# Designing a minibinder against an Actinomycetota thioredoxin

The surface this binder covers has three parts: a helix rich in small side chains, a neighbouring loop and helix studded with arginines, and the target's N-terminal segment. The target is a thioredoxin from Actinomycetota, and the binder is a 93-residue miniprotein that meets it mainly with a four-stranded sheet.

Target sequence: MGRVAWQALAVREVTDASFQREVLEASEPVIVDFWAPWCGPCRAVEPVLAELERVHAGKVAFAKLNIDENIETASRFSVLSIPTTILFEDGRPQETVIGARPRGHYERAWARWLGAET

Starting binder: GMTKKEAEKIVKKAIKEFIKKYGLSKKIEKDAKKILDVLPDEEVLSLEIGHEEIEDGAMLWVFFATEKYEYYAVFMYDKEEKKSELVVLREPR

Folding the sequences together gives this model.
Amino acid sequence: MGRVAWQALAVREVTDASFQREVLEASEPVIVDFWAPWCGPCRAVEPVLAELERVHAGKVAFAKLNIDENIETASRFSVLSIPTTILFEDGRPQETVIGARPRGHYERAWARWLGAET
Amino acid sequence: GMTKKEAEKIVKKAIKEFIKKYGLSKKIEKDAKKILDVLPDEEVLSLEIGHEEIEDGAMLWVFFATEKYEYYAVFMYDKEEKKSELVVLREPR
């Protein structure tokens, strides 16, 4: 199904200041997209993640973190290249995807958290 | 800015270069040309195009802006699944 209808980007920004509250203490799983404005592939991943969030609404939350502006968090979780996405659950990183990937790759990587929709 | 027709010419050229560079089929090229349907009949104020080989395939992105919106079109070919997909988002400026 191609996307004919236009939609607003749903992925919200988190920062060094908000990460503990918004990601680590969240009651639901949160997938965090580590990115930077200068990284074309990083920006290309964001639309893919936004579509995943829409299709799998209510299963996980999605957020993004600009590594240029939030060095402490990027360092804490050893983000050495971008784009990198990390799924956090119960305050812990659970699944990491390094590099830009097709939608199917993300769905397979996160199937445990996304596959409960019937 | 540029007209829709001028933007279409640039995007068509980029699609051909993408298909050639990564050795993709005419079927995939036909799928990638669906990006052209995203271009509105409005002045295009900016246009950014890039492509990259990824581990499982290749991706092409076409980002552009009009007065009211930013558009993000991302085309991916998945080598493992032998399928392509196009994701399009639009954001208010």

Every structure and effect described here is a model's prediction, untested by experiment. Each round mutates the current lead, the best design so far, and is judged against it.

## 1. Phe63 and Glu85

Leucine in place of Phe63, together with aspartate in place of Glu85, gives a predicted loss. In the binder's second strand, Phe63 lies against target Arg43 and Ala44, whereas leucine reaches only Arg43. In the fourth strand, Glu85 rests on target Arg103 and hydrogen-bonds to its backbone; the shorter aspartate trades these contacts for a salt bridge. Either mutation could be responsible, and neither is kept.

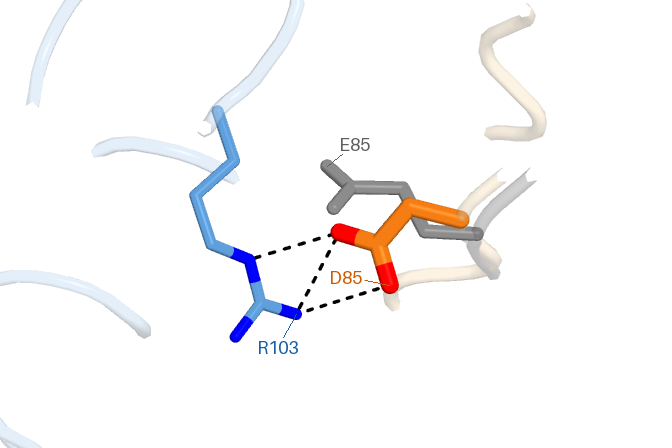
Aspartate in place of Glu85 beside target Arg103, with the old side chain gray, the new one orange and the target blue. These views use one predicted model apiece and draw its polar contacts as dashes; only those that persist from model to model count as bonds in the text.

## 2. Glu85

With glutamine in place of Glu85, predicted binding is reduced. The amide preserves both the packing on target Arg103 and the hydrogen bond to its backbone, so the contacts offer no explanation. Negative charge may simply be useful near this arginine-rich surface. Glu85 stays.

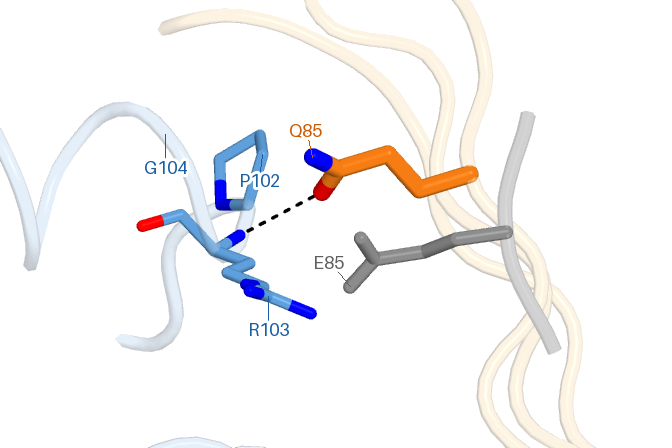
Glutamine in place of Glu85, with target Pro102, Arg103 and Gly104.

## 3. Tyr71 and Asp78

Methionine in place of Tyr71 and glutamate in place of Asp78, both in the third strand, are together predicted to be deleterious. Methionine gives up the tyrosine's contact with target Trp6. Glutamate still touches target Pro102 and now pairs with Arg108, but binder Glu81 loses its own bridge to that arginine. The salt bridge has only changed hands, which may leave nothing to offset the lost aromatic packing. Both mutations are dropped.

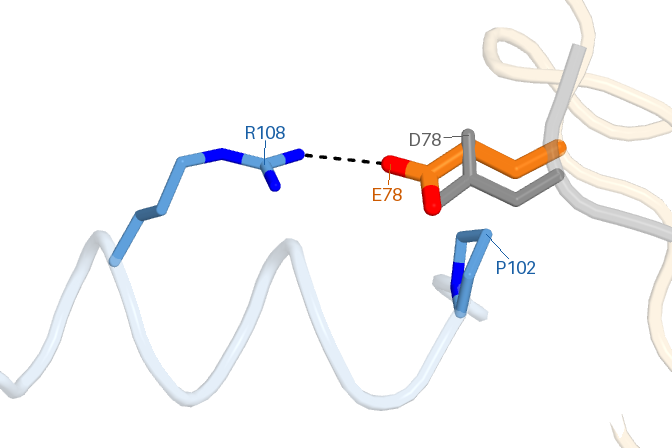
Glutamate in place of Asp78, with target Pro102 and Arg108.

## 4. Glu48

Methionine in place of Glu48 brings a large predicted loss. From the first strand, the glutamate forms a salt bridge with target Arg43, while the uncharged methionine finds no lasting partner. Binder Asp56 also slips off target Pro102. The result suggests that the charge pair helps to seat the sheet, and Glu48 is retained.

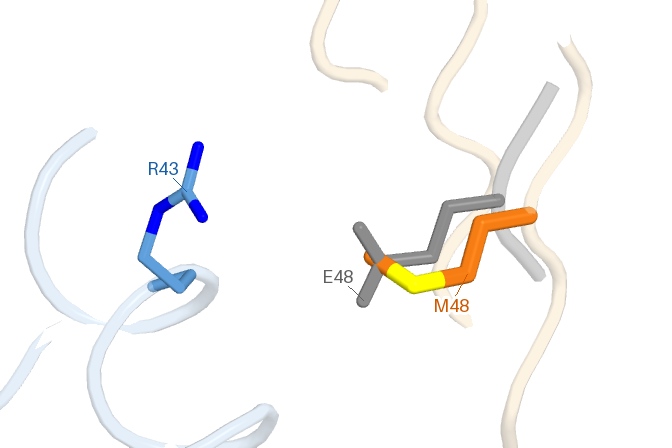
Methionine in place of Glu48, with target Arg43.

## 5. Glu48 and Glu55

A design with serine in place of Glu48 and aspartate in place of Glu55 is less likely to bind, by the model. Serine is polar but short and neutral, and the bridge to target Arg43 disappears again. In the loop after the first strand, aspartate keeps Glu55's packing and salt bridge with target Arg101. Suspicion falls on serine, although the pairing prevents a firm assignment. The current lead stands.

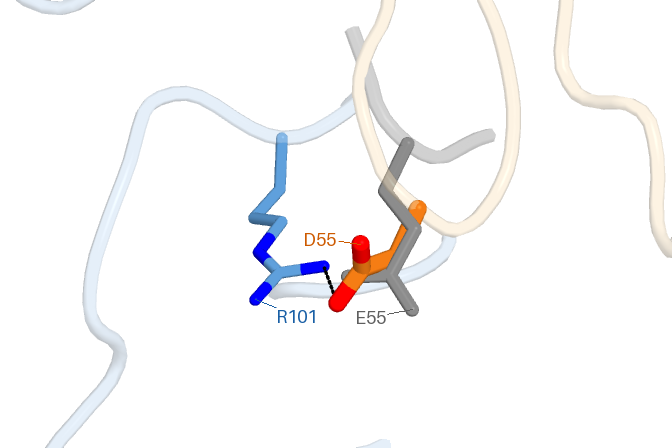
Aspartate in place of Glu55, with target Arg101.

## 6. Ala7

Valine in place of Ala7 leaves predicted binding essentially unchanged. This position in the binder's first helix has no persistent contact with the target, whichever residue occupies it. Binder Val38 picks up a contact with target Val4, to no evident benefit, and the mutation is not adopted.

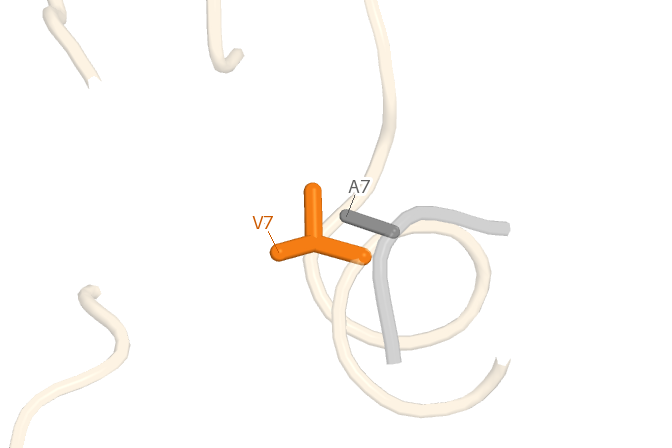
Valine in place of Ala7, with no target residue near enough to draw.

## 7. Trp61

Asparagine in place of Trp61 is predicted to be strongly deleterious. The tryptophan, in the second strand, covers target Gly40, Pro41 and Ala44. Such small residues leave the helix surface open to a broad, flat ring, and a short polar amide probably cannot replace that coverage. The model can no longer place the binder with confidence, so Trp61 stays.

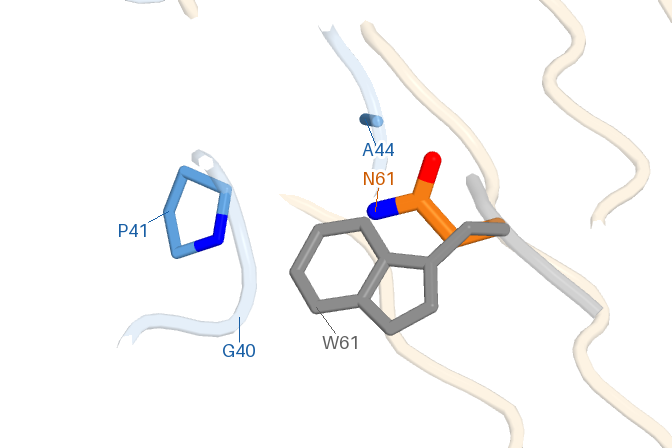
Asparagine in place of Trp61, with target Gly40, Pro41 and Ala44.

## 8. Glu48

Aspartate in place of Glu48 reduces predicted binding. The salt bridge to target Arg43 survives, so charge alone does not account for the preference here. With one methylene fewer, aspartate may meet the arginine at a poorer angle or distance. Glutamate is kept.

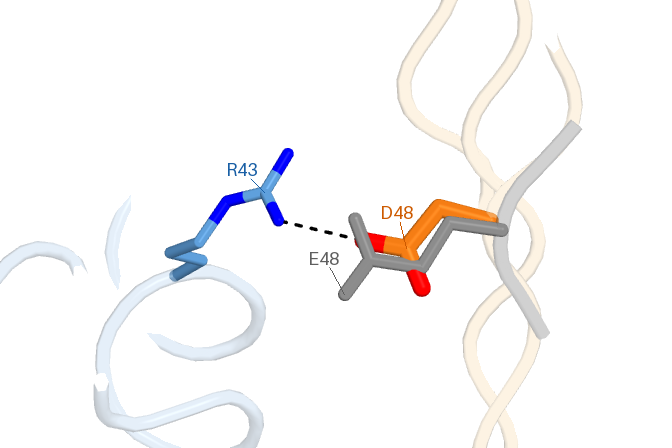
Aspartate in place of Glu48, with target Arg43.

## 9. Phe63

For valine in place of Phe63, the result is a predicted loss. Like leucine earlier, valine touches target Arg43 but misses Ala44. Elsewhere, binder Glu70 gains a bridge to Arg43 and Leu89 meets target Glu46, but binder Glu91 also comes close to Glu46, a potentially repulsive pairing. The phenylalanine ring seems better at spanning this part of the helix, and it remains.

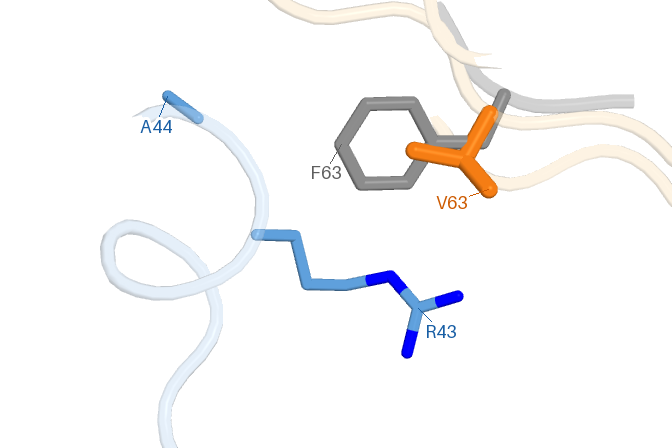
Valine in place of Phe63, with target Arg43 and Ala44.

## 10. Glu55

Arginine in place of Glu55 makes the design less likely to bind, by the model. The new side chain still lies along target Arg101, but a salt bridge has become a meeting of positive charges. Repulsion where there was attraction is the likely cause, and the mutation is discarded.

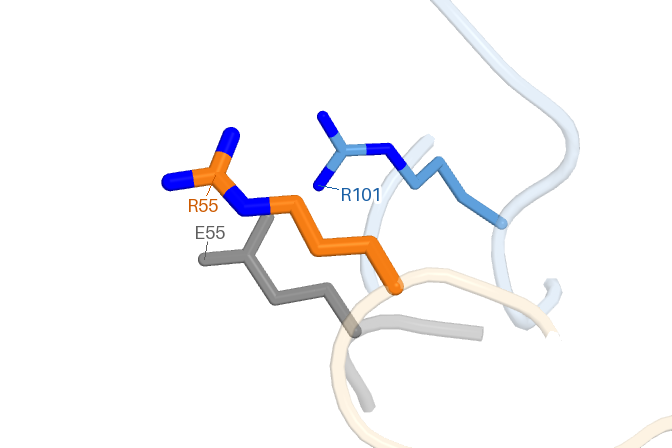
Arginine in place of Glu55, with target Arg101.

## 11. Val38

Alanine in place of Val38, in the second helix, is predicted to be neutral. Both side chains touch target Trp6, so valine's extra methyl groups appear to add little at this edge of the interface. The current lead keeps valine.

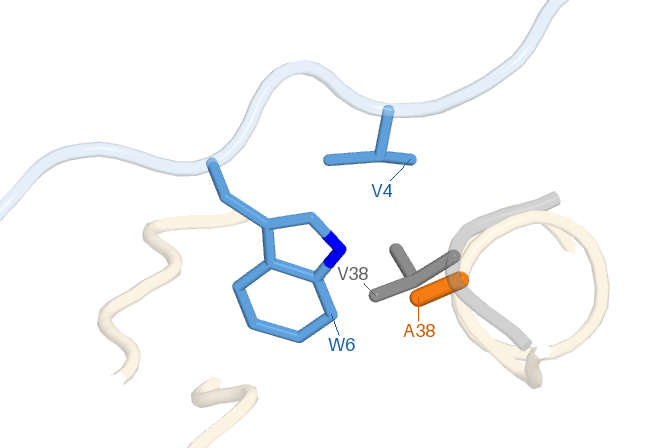
Alanine in place of Val38, with target Val4 and Trp6.

## 12. Ile54 and Phe63

Predicted binding is reduced with phenylalanine in place of Ile54 and tryptophan in place of Phe63. At the end of the first strand, phenylalanine touches the same target residues as isoleucine: Ala100, Arg101 and Pro102. Tryptophan stays on target Arg43 but exchanges Ala44 for Gly40. The binder shifts, breaking the bridge from its Glu55 to Arg101 and lifting its Tyr72 off target Pro47. Added bulk at either site could be displacing the sheet, and neither mutation is kept.

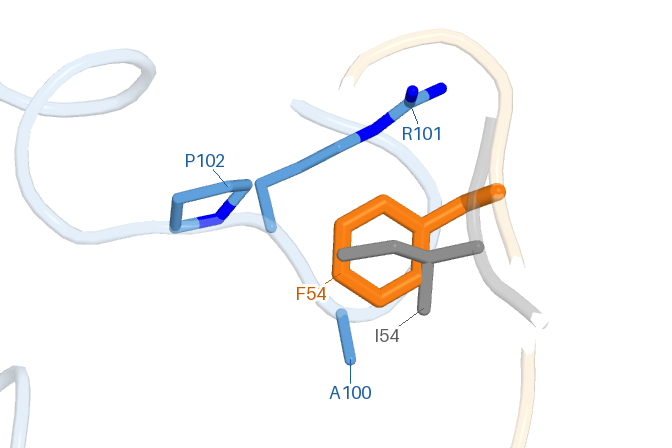
Phenylalanine in place of Ile54, with target Ala100, Arg101 and Pro102.

## 13. Ile54

Leucine in place of Ile54 yields a predicted gain. Its partners are still target Ala100, Arg101 and Pro102, so the contacts do not reveal why. Leucine has the same volume but branches farther from the backbone, which may let it settle more comfortably against this loop. The design becomes the current lead.

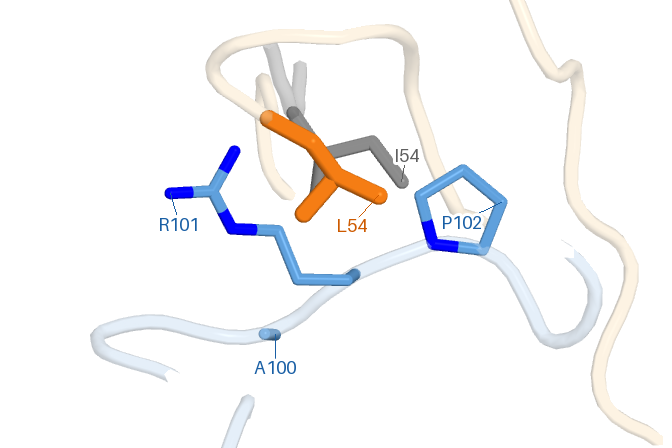
Leucine in place of Ile54, with target Ala100, Arg101 and Pro102.

## 14. Ile19

Valine in place of Ile19 is predicted to be deleterious. Neither residue, in the first helix, makes lasting contact with the target, leaving the result unexplained at the interface. Removing a carbon might loosen the binder's own packing. Ile19 is retained.

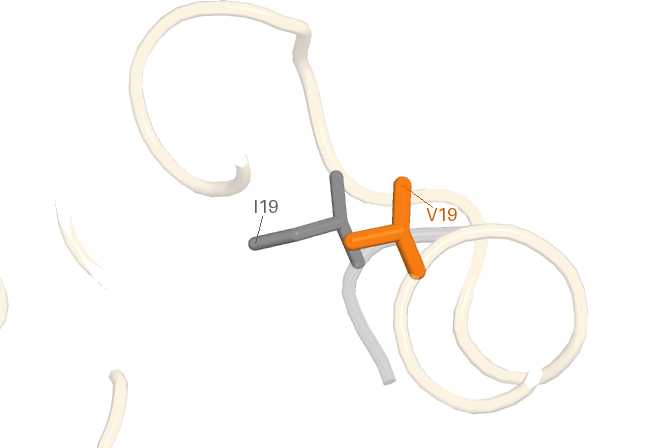
Valine in place of Ile19, with no target residue within drawing range.

## 15. Asp31 and Arg90

With tyrosine in place of Asp31 and leucine in place of Arg90, predicted binding is improved. In the second helix, tyrosine reaches target Gly2, where aspartate had no steady partner. In the fourth strand, Arg90 only grazes target Trp6 in the current lead; leucine packs against it and makes a backbone hydrogen bond with Gln7.

Binder Ser84 also pairs its backbone with target Arg3, and Val38 regains Trp6. Binder Met76 moves from target Val48 to Arg101, while Tyr72 leaves Pro47 and Asp78 loses a bridge to Arg108. A closer hold on the target's N-terminal segment may explain the gain, though neither mutation can be credited alone. Both are carried forward.

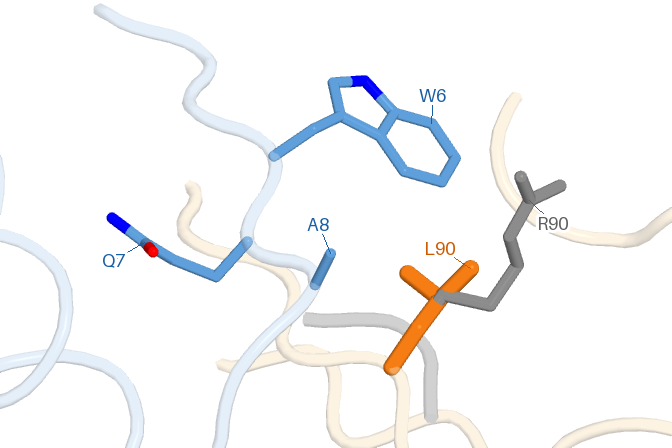
Leucine in place of Arg90, with the old binder laid onto the new pose beside target Trp6, Gln7 and Ala8.

## 16. Val87

Tyrosine in place of Val87 is predicted to be beneficial. In the current lead, this fourth-strand valine touches only target Pro47, whereas tyrosine extends across Pro47, Val48 and Glu51. Its ring suits the nonpolar residues, and its hydroxyl can tolerate a polar edge. The broader coverage apparently outweighs the loss of a salt bridge between binder Glu85 and target Arg103. Tyr87 joins the current lead.

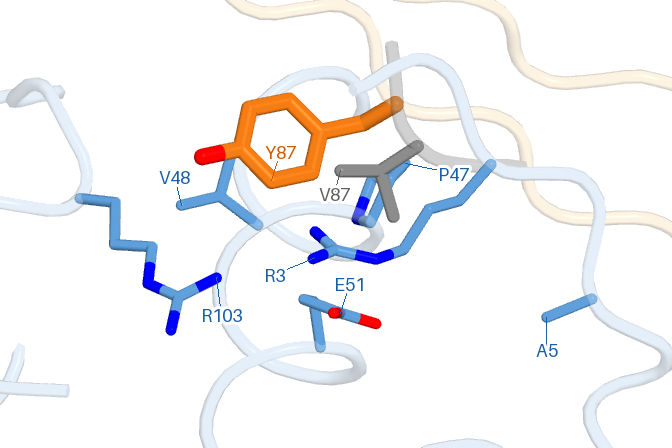
Tyrosine in place of Val87, with nearby target residues including Pro47, Val48 and Glu51.

## 17. Met59

With arginine in place of Met59, the design is much less likely to bind, by the model. The second-strand methionine nestles against target Pro41, Ala44 and Ala100. Arginine hydrogen-bonds to the Pro41 backbone and still packs on Pro41 and Ala100, but loses Ala44.

Binder Tyr72 now engages target Arg43, while Glu48 loses its bridge there; binder Glu52 also leaves Pro41, and Leu54 leaves Arg101. A long, charged side chain in this nonpolar patch probably unsettles its neighbours. Met59 stays.

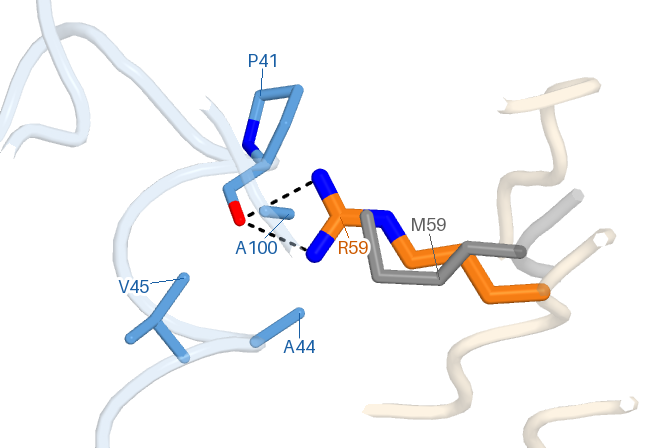
Arginine in place of Met59, with target Pro41, Ala44, Val45 and Ala100.

## 18. Lys34

Tryptophan in place of Lys34 makes no appreciable difference to predicted binding. From the second helix, lysine touches target Met1, and tryptophan adds Arg3, while binder Leu89 loses contact with target Gln7. These peripheral changes may cancel or simply matter little. The mutation is not adopted.

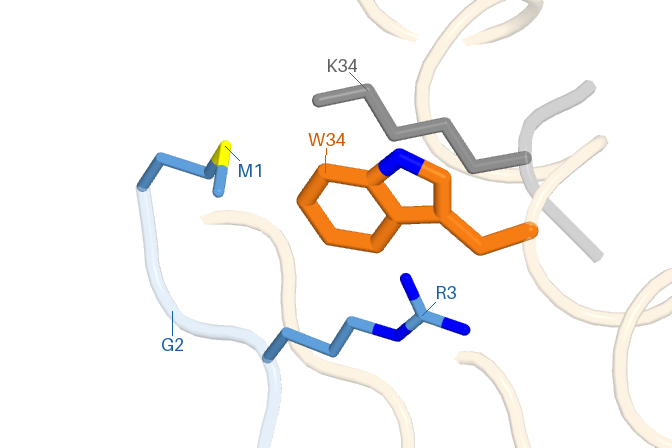
Tryptophan in place of Lys34, with target Met1, Gly2 and Arg3.

## What this target wants from a binder

The best design is the one from round 16, carrying Tyr31, Leu54, Tyr87 and Leu90. Its predicted binding is greatly improved over the start, and its interface is modelled with confidence.

Final binder: GMTKKEAEKIVKKAIKEFIKKYGLSKKIEKYAKKILDVLPDEEVLSLEIGHEELEDGAMLWVFFATEKYEYYAVFMYDKEEKKSELYVLLEPR

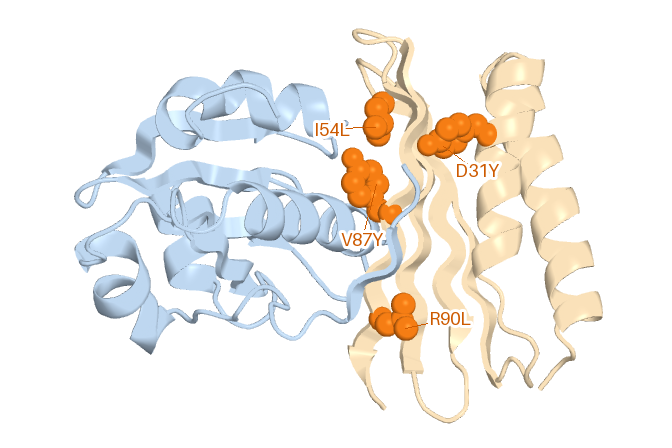
The final complex, with the target pale blue, the binder pale orange and side chains that differ from the start as orange spheres.

The predictions favor broad, nonpolar coverage of the target helix from Gly40 to Glu51. Binder Met59 and Trp61 supply it around Pro41 and Ala44, Phe63 spans Arg43 and Ala44, and Tyr87 covers Pro47 and Val48. Leucine suits binder position 54, against the Ala100 loop.

Around this centre, they favor acidic side chains near the target's arginines: binder Glu48 for Arg43, Glu55 for Arg101 and, less clearly, Glu85. At position 48, length appears to matter as well as charge.

Along the target's N-terminal segment, the model prefers Tyr31 and Leu90 as a pair, although neither keeps a steady contact in the final complex. There, binder Leu86, Val88 and Leu89 lie along the segment, with Tyr69 and Pro92 against Trp6.

The changes to avoid, by these predictions, are a small polar residue at binder position 61, positive charge at 55 or 59, loss of the acid at 48, and shrinking Phe63 or Ile19. An added hydrogen bond or salt bridge is no guarantee of a predicted gain, especially when existing contacts are lost to make it.